# A nanobody against a Bacillota AAA-ATPase-like protein

We start with a nanobody of 122 residues, lying across a mostly helical face of an AAA-ATPase-like domain-containing protein from Bacillota.

Our target: MKTEYASYINTYPTIFLSFADAKESKRRIVKSIKEQLLNVYDEYACVLEKLSMFEKPKFDLILRGLSDLEDENLEPVDHAISFLMKKCHQYYKKRVMLFIDE

Our starting nanobody: QVQLAESGGGLVQAGGSLRLSCAASGRLSDFKIMGWFRQAPGKERDFVAGILIKINSTYYADSVKGRFTITRDNYKNTLYLQMDSLKPEDTAVYYCKGIRRDPGGRGFSVVWGQGTLVTVSS

Every structure and binding outcome here is computed, not measured. Numbering runs sequentially along each chain, without an antibody scheme.

In CDR1, Lys32 forms a salt bridge with target Asp42, and Ile33 meets target Leu38. CDR2 lays Leu52, Lys54, Ile55 and Tyr59 along the helices, while framework Phe47 rests against target Arg64. From CDR3, Lys97 hydrogen-bonds to the backbone of target Ser67, Ile99 reaches the target's loop residue Leu69, and Phe108 covers target Glu35 and Asn39.

Each variant mutates the baseline, our best nanobody so far.

## p.Tyr59Asp

Set p.Tyr59Asp against the baseline, and predicted binding heavily favors the baseline. The CDR2 tyrosine lies across target Asp60, Leu63 and Arg64; with aspartate, no reliable complex emerges. We probably pay both for losing the ring and for putting a negative charge near target Asp60.

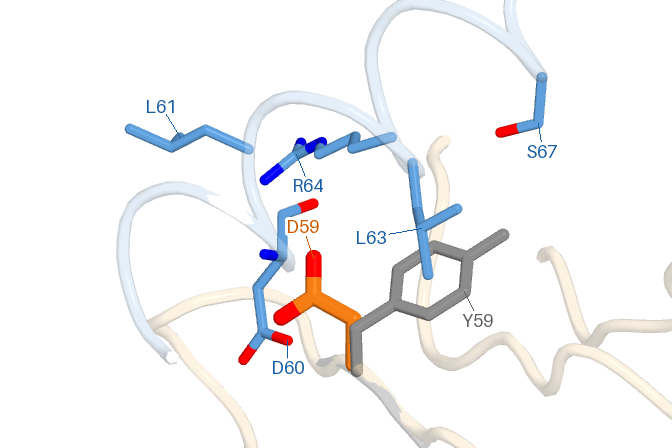
p.Tyr59Asp, overlaid on the earlier pose near target Asp60, Leu63 and Arg64, with the old side chain gray, the new one orange and target residues blue. Dashes in these pictures mark polar contacts in a single prediction; the discussion ignores those that don't recur across predictions.

## p.Asn56Ser + p.Arg101Lys

We evaluate p.Asn56Ser + p.Arg101Lys, and this binder is predicted to bind more strongly than the baseline. Position 56 in CDR2 has no lasting target contact either way, and position 101 in CDR3 only grazes target Asn39, before and after. The contacts don't explain the gain, and we can't credit either mutation alone. Both go into the new baseline.

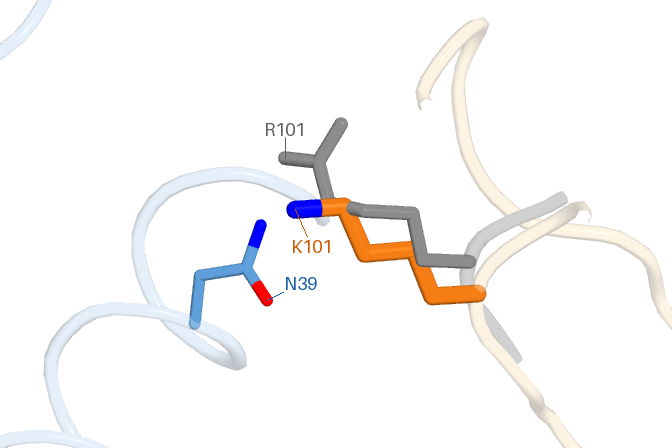
p.Arg101Lys beside target Asn39.

## p.Ile55Glu

In our computational screen, p.Ile55Glu is predicted to weaken binding sharply. This CDR2 isoleucine nestles against target Ala45, Leu48 and Glu49, and the glutamate variant finds no dependable pose. A carboxylate likely suits neither the nonpolar surface nor the acid beside it.

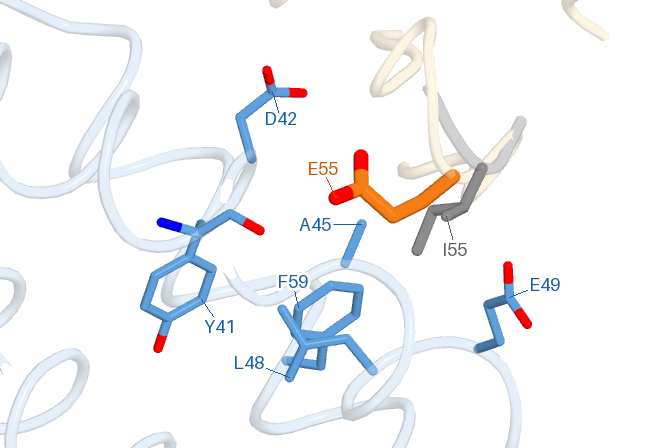
p.Ile55Glu, overlaid on the earlier pose near target Ala45, Leu48 and Glu49.

## p.Ile55Tyr

After p.Ile55Tyr, the modelled binder holds the target far more loosely than the baseline does. An uncertain placement replaces isoleucine's fit against target Ala45, Leu48 and Glu49. Tyrosine offers plenty of nonpolar surface, but its long, flat ring may be the wrong shape.

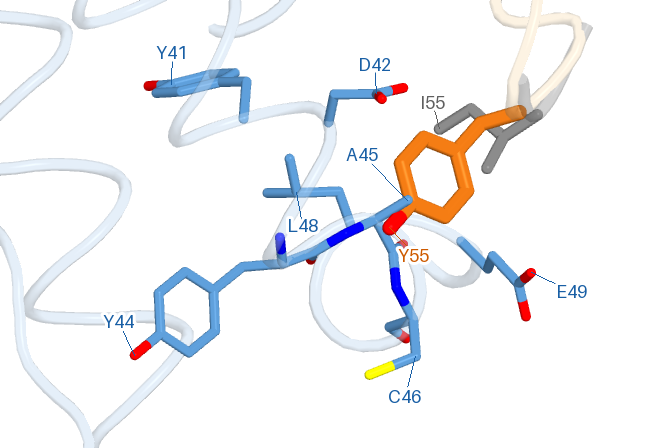
p.Ile55Tyr, overlaid on the earlier pose near target Tyr41, Ala45, Leu48 and Glu49.

## p.Ile55Gly

For the p.Ile55Gly variant, predicted affinity declines steeply, and again we have no trustworthy pose. Glycine leaves no side chain to cover target Ala45 and Leu48, and it may also loosen the loop.

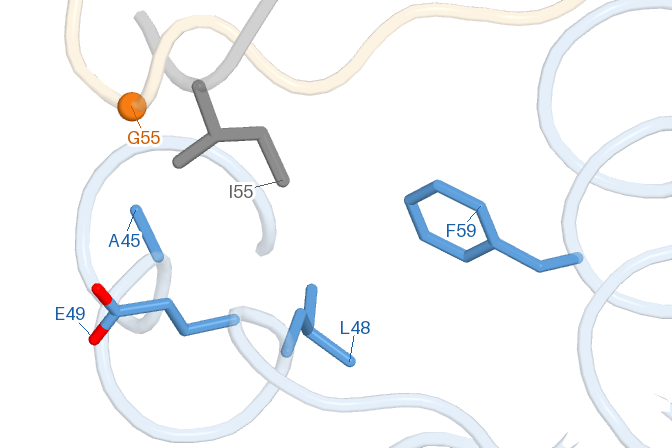
p.Ile55Gly with target Ala45, Leu48, Glu49 and Phe59.

## p.Lys54Asn

With p.Lys54Asn in place, predicted binding is weaker than for the baseline. Like lysine, asparagine hydrogen-bonds from CDR2 to the backbone of target Asp42. It leans on that aspartate instead of target Ala45, while binder Ile55 picks up target Phe59. Since the hydrogen bond survives, the cost may lie in losing reach and positive charge beside an acid.

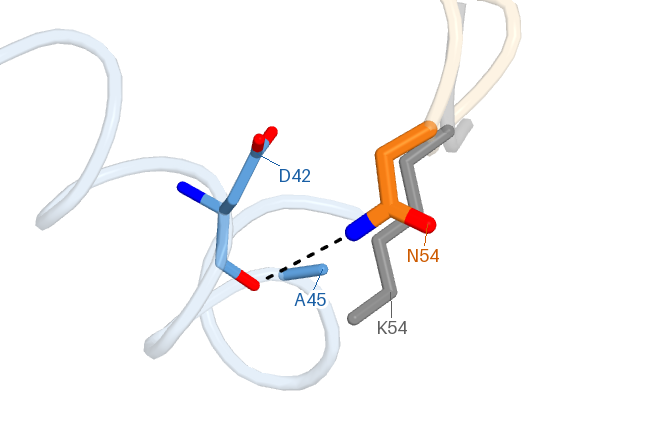
p.Lys54Asn beside target Asp42 and Ala45.

## p.Ile99Lys

Between p.Ile99Lys and the baseline, the baseline has a large predicted advantage. In CDR3, isoleucine sits among target Leu38, Ser67 and Leu69; lysine yields no credible docked structure. Burying a charge between leucines is plausibly too expensive.

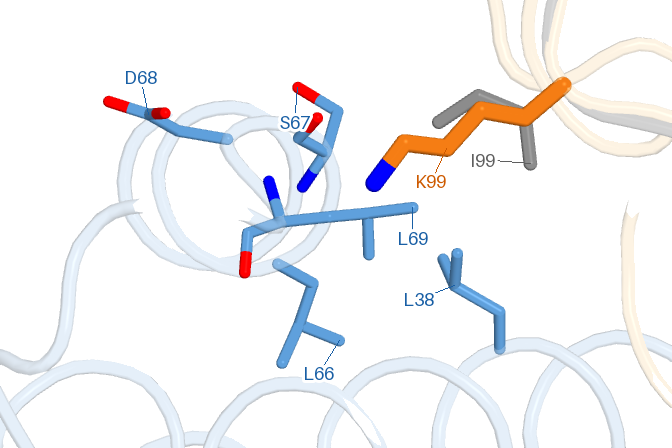
p.Ile99Lys, overlaid on the earlier pose near target Leu38, Ser67 and Leu69.

## p.Ile55Val

We evaluate p.Ile55Val, which is expected to bind much more weakly than the baseline. Valine is just one carbon short of isoleucine, yet the fit against target Ala45, Leu48 and Glu49 gives way to an unreliable pose. Being nonpolar and branched is apparently not enough here.

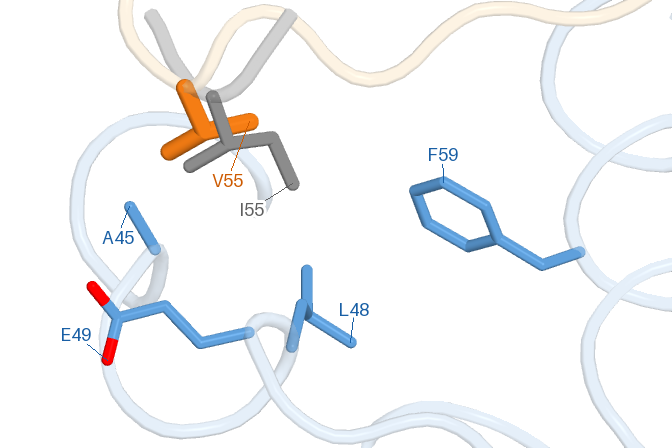
p.Ile55Val with target Ala45, Leu48, Glu49 and Phe59.

## p.Ser57Leu

Our screen predicts that p.Ser57Leu weakens binding. This CDR2 serine only brushes target Lys56 and Phe59, whereas leucine settles against that phenylalanine. Binder Ile33 also gains target Leu63, and binder Phe108 adds a backbone hydrogen bond to target Glu35. These gains don't account for the decline, so notice that more contact need not mean a better design.

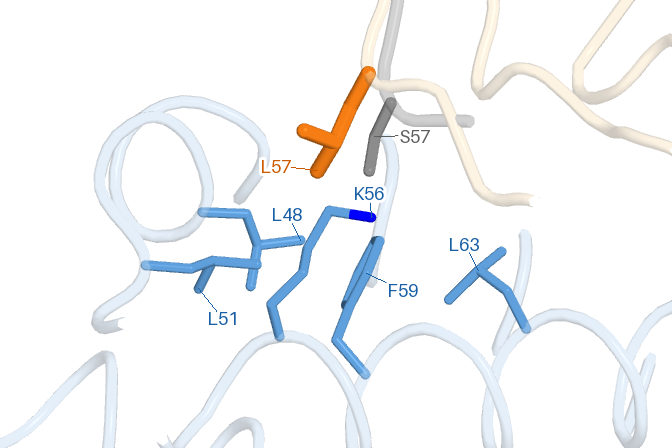
p.Ser57Leu near target Leu48, Lys56 and Phe59.

## p.Thr58Ala

After p.Thr58Ala, the binder is predicted to grip the target more tightly than the baseline does. This CDR2 position hydrogen-bonds to target Lys56 through its own backbone, so alanine keeps the bond. Nearby, binder Lys54 now rests against target Asp42. Perhaps the smaller side chain lets the loop settle. We carry this mutation forward.

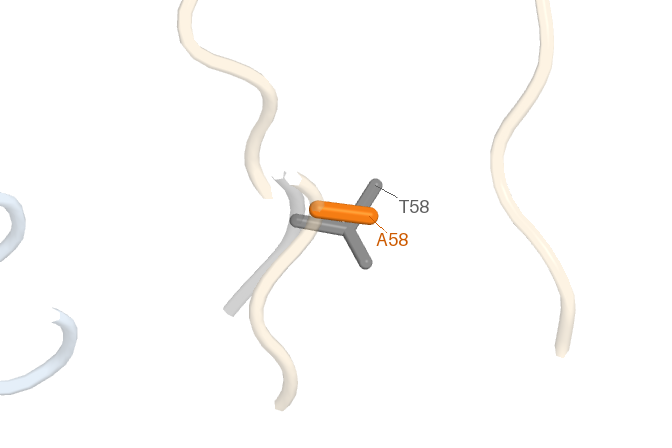
p.Thr58Ala, with no target residue close enough to be drawn.

## p.Leu52Met

For the p.Leu52Met variant, computed affinity improves. Leucine in CDR2 touches target Leu63; methionine keeps that contact and extends to target Tyr41. Binder Lys32 gains a hydrogen bond to target Asn39, and binder Ile55 reaches target Phe59. A longer, flexible, nonpolar chain seems to fill this space better, and Met52 joins the baseline.

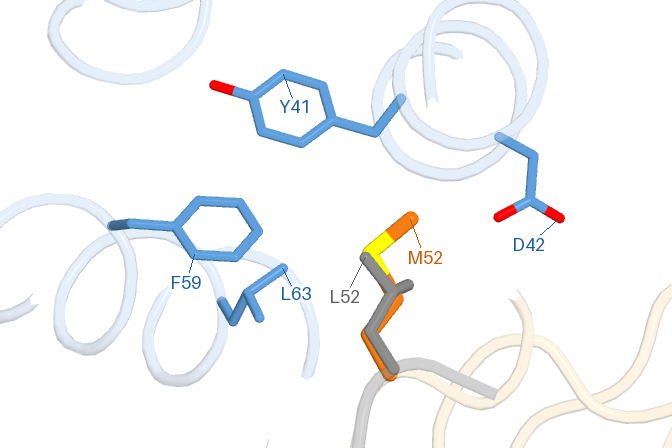
p.Leu52Met among target Tyr41, Asp42, Phe59 and Leu63.

## p.Ile55Met

With p.Ile55Met in place, predicted binding is far weaker than for the baseline. Methionine retains target Ala45, Leu48 and Phe59 but lets go of Glu49. Binder Met52 gains contact with target Asp42, and binder Lys54 hydrogen-bonds to that residue's backbone. Such modest shifts hardly explain the drop, though the substitutions here together suggest a need for isoleucine's particular shape.

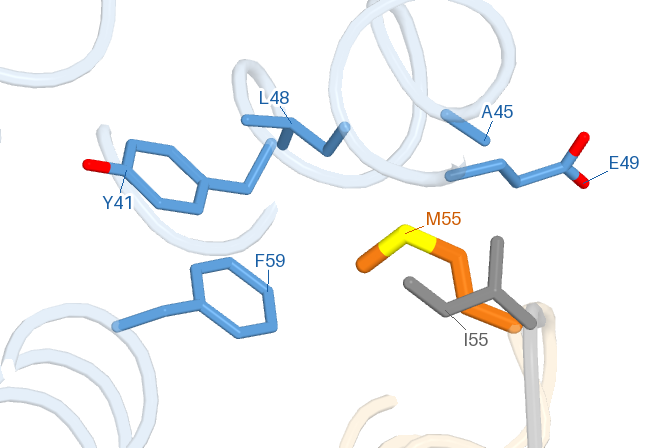
p.Ile55Met with target Ala45, Leu48, Glu49 and Phe59.

## p.Lys54Tyr

Compare p.Lys54Tyr with the baseline, and the prediction strongly favors the baseline. Tyrosine still meets target Asp42 and Ala45, but binder Ile55 loses target Leu48 and Glu49, and binder Lys32 no longer nestles against target Asp42. The ring removes a positive charge and appears to disturb its neighbors too.

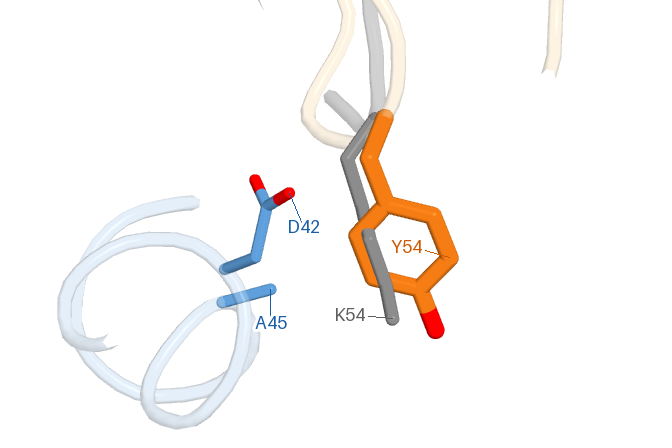
p.Lys54Tyr beside target Asp42 and Ala45.

## p.Phe108Arg

We evaluate p.Phe108Arg, and predicted binding is about as strong as the baseline's, which we keep. The CDR3 ring covers target Glu35, Leu38 and Asn39, while arginine makes no persistent contact. Binder Lys32 trades its salt bridge to target Asp42 for contact with that vacated patch, including a hydrogen bond to the Glu35 backbone, which may compensate. Binder Ile33 loses target Ser67.

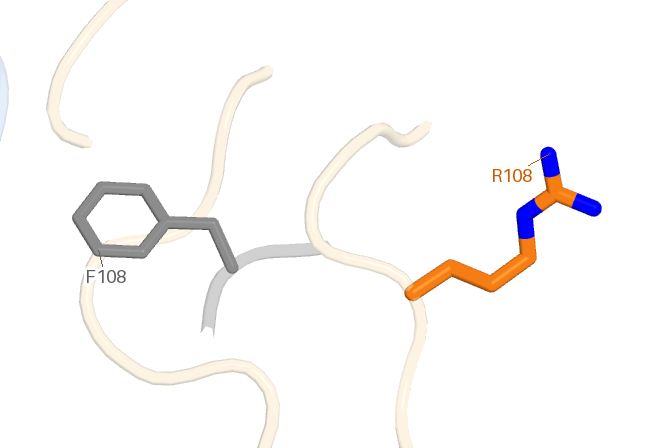
p.Phe108Arg, with the old binder overlaid on the new pose and no target residue near enough to draw.

## p.Lys54Arg

In our screen, p.Lys54Arg is predicted to leave binding essentially unchanged, so lysine stays. Arginine only skims target Asp42 and Ala45, where lysine sits snugly, and binder Phe108 slips off target Leu38. With asparagine and tyrosine in mind, we can infer that a long, positive side chain matters more here than close packing.

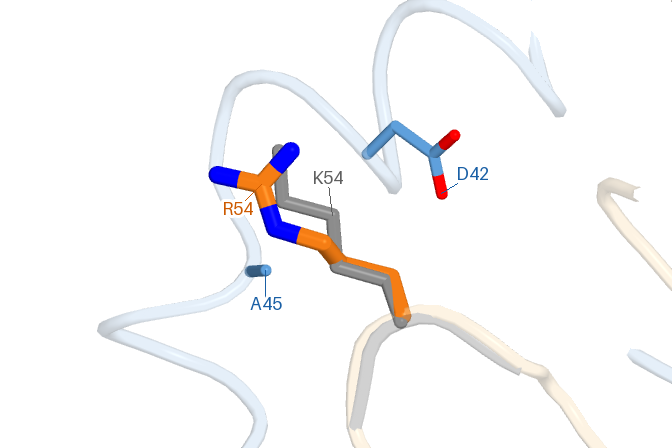
p.Lys54Arg beside target Asp42 and Ala45.

## p.Phe108Val

After p.Phe108Val, the modelled binder holds on about as tightly as the baseline, which stands. Valine keeps target Glu35 but gives up Leu38 and Asn39. Binder Ile33 and Ile99 lose target Ser67 and Leu69, respectively. In exchange, binder Lys32 leans on target Asn39, binder Met52 reaches target Ala45, and binder Lys54 hydrogen-bonds to the backbone of target Asp42. The ring looks dispensable.

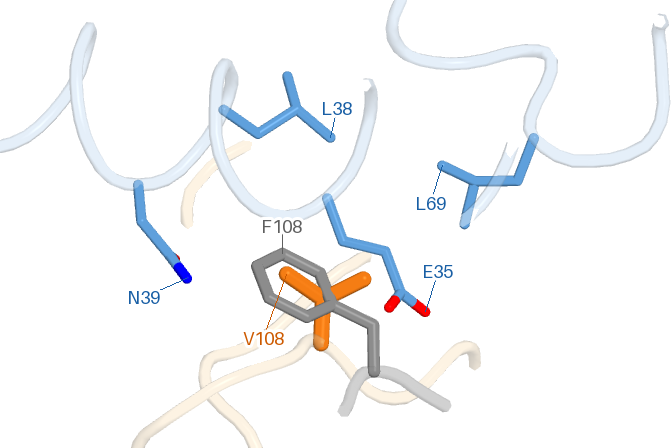
p.Phe108Val with target Glu35, Leu38, Asn39 and Leu69.

## p.Ile33Pro + p.Phe108Val

For the p.Ile33Pro + p.Phe108Val variant, predicted affinity falls sharply, and the pose shifts. In CDR1, proline keeps target Leu38 but swaps Ser67 for Asn39, while binder Val108 meets target Glu35, Gln36 and Asn39. Binder Lys32 loses its bonds to target Asn39 and Asp42, and binder Phe47 slides from target Arg64 to Ser67. Binder Glu44 gains a salt bridge to target Arg27 but approaches the like-charged target Glu70.

Because valine alone is neutral, suspicion falls on proline, at least in this pairing. Its rigid backbone may distort CDR1.

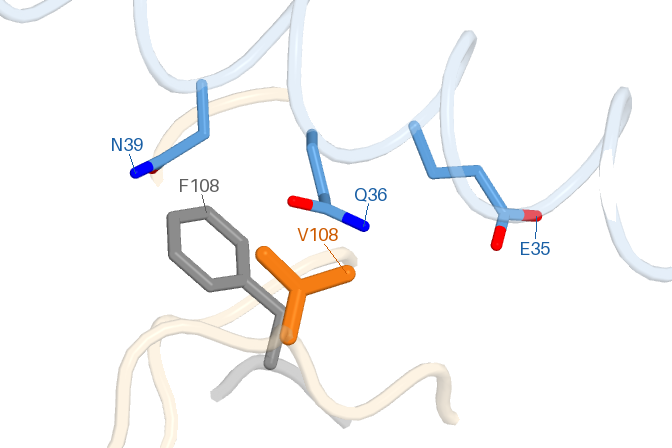
p.Phe108Val in the double variant, with the old binder overlaid on the new pose near target Glu35, Gln36 and Asn39.

## p.Phe108Lys

With p.Phe108Lys in place, predicted binding is about the same as for the baseline, so we keep phenylalanine. Like arginine, lysine abandons target Glu35, Leu38 and Asn39. Binder Lys32 again moves onto that patch at the cost of its salt bridge, and binder Ile33 loses target Ser67. The same compensation seems to be at work.

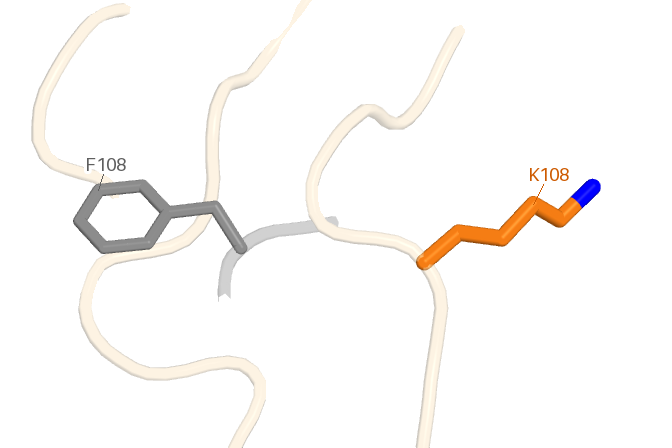
p.Phe108Lys, with the old binder overlaid on the new pose and no target residue near enough to draw.

## What this target wants

Our best design carries p.Leu52Met + p.Asn56Ser + p.Thr58Ala + p.Arg101Lys. It has a confidently modelled interface and is predicted to bind far better than the starting nanobody.

Here is its sequence: QVQLAESGGGLVQAGGSLRLSCAASGRLSDFKIMGWFRQAPGKERDFVAGIMIKISSAYYADSVKGRFTITRDNYKNTLYLQMDSLKPEDTAVYYCKGIRKDPGGRGFSVVWGQGTLVTVSS

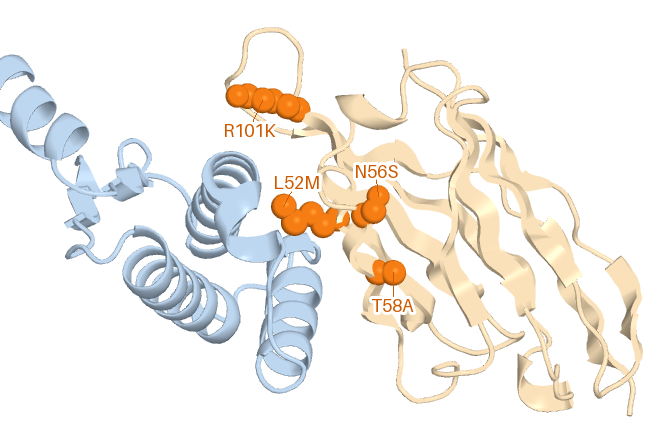
The final complex, with the target pale blue, the binder pale orange and the side chains that differ from the start as orange spheres.

The predictions favor well-fitted, largely nonpolar side chains at the heart of this interface. Keep binder Ile55 against target Ala45, Leu48, Glu49 and Phe59, since even valine and methionine fare badly. Keep binder Tyr59 across target Asp60, Leu63 and Arg64, and binder Ile99 by target Ser67 and Leu69. Methionine suits binder position 52, where it spans target Tyr41 and Leu63.

Beside target Asp42, they favor lysine or arginine at binder position 54. Alanine is preferred to threonine at binder position 58, where the backbone makes the contact, and binder Ser56 and Lys101 have support only as a pair. Binder position 108 accepts aromatic, small or positive side chains.

Finally, the predictions argue against an acid at binder positions 55 or 59, lysine at 99, asparagine or tyrosine at 54, leucine at 57 and, probably, proline at 33.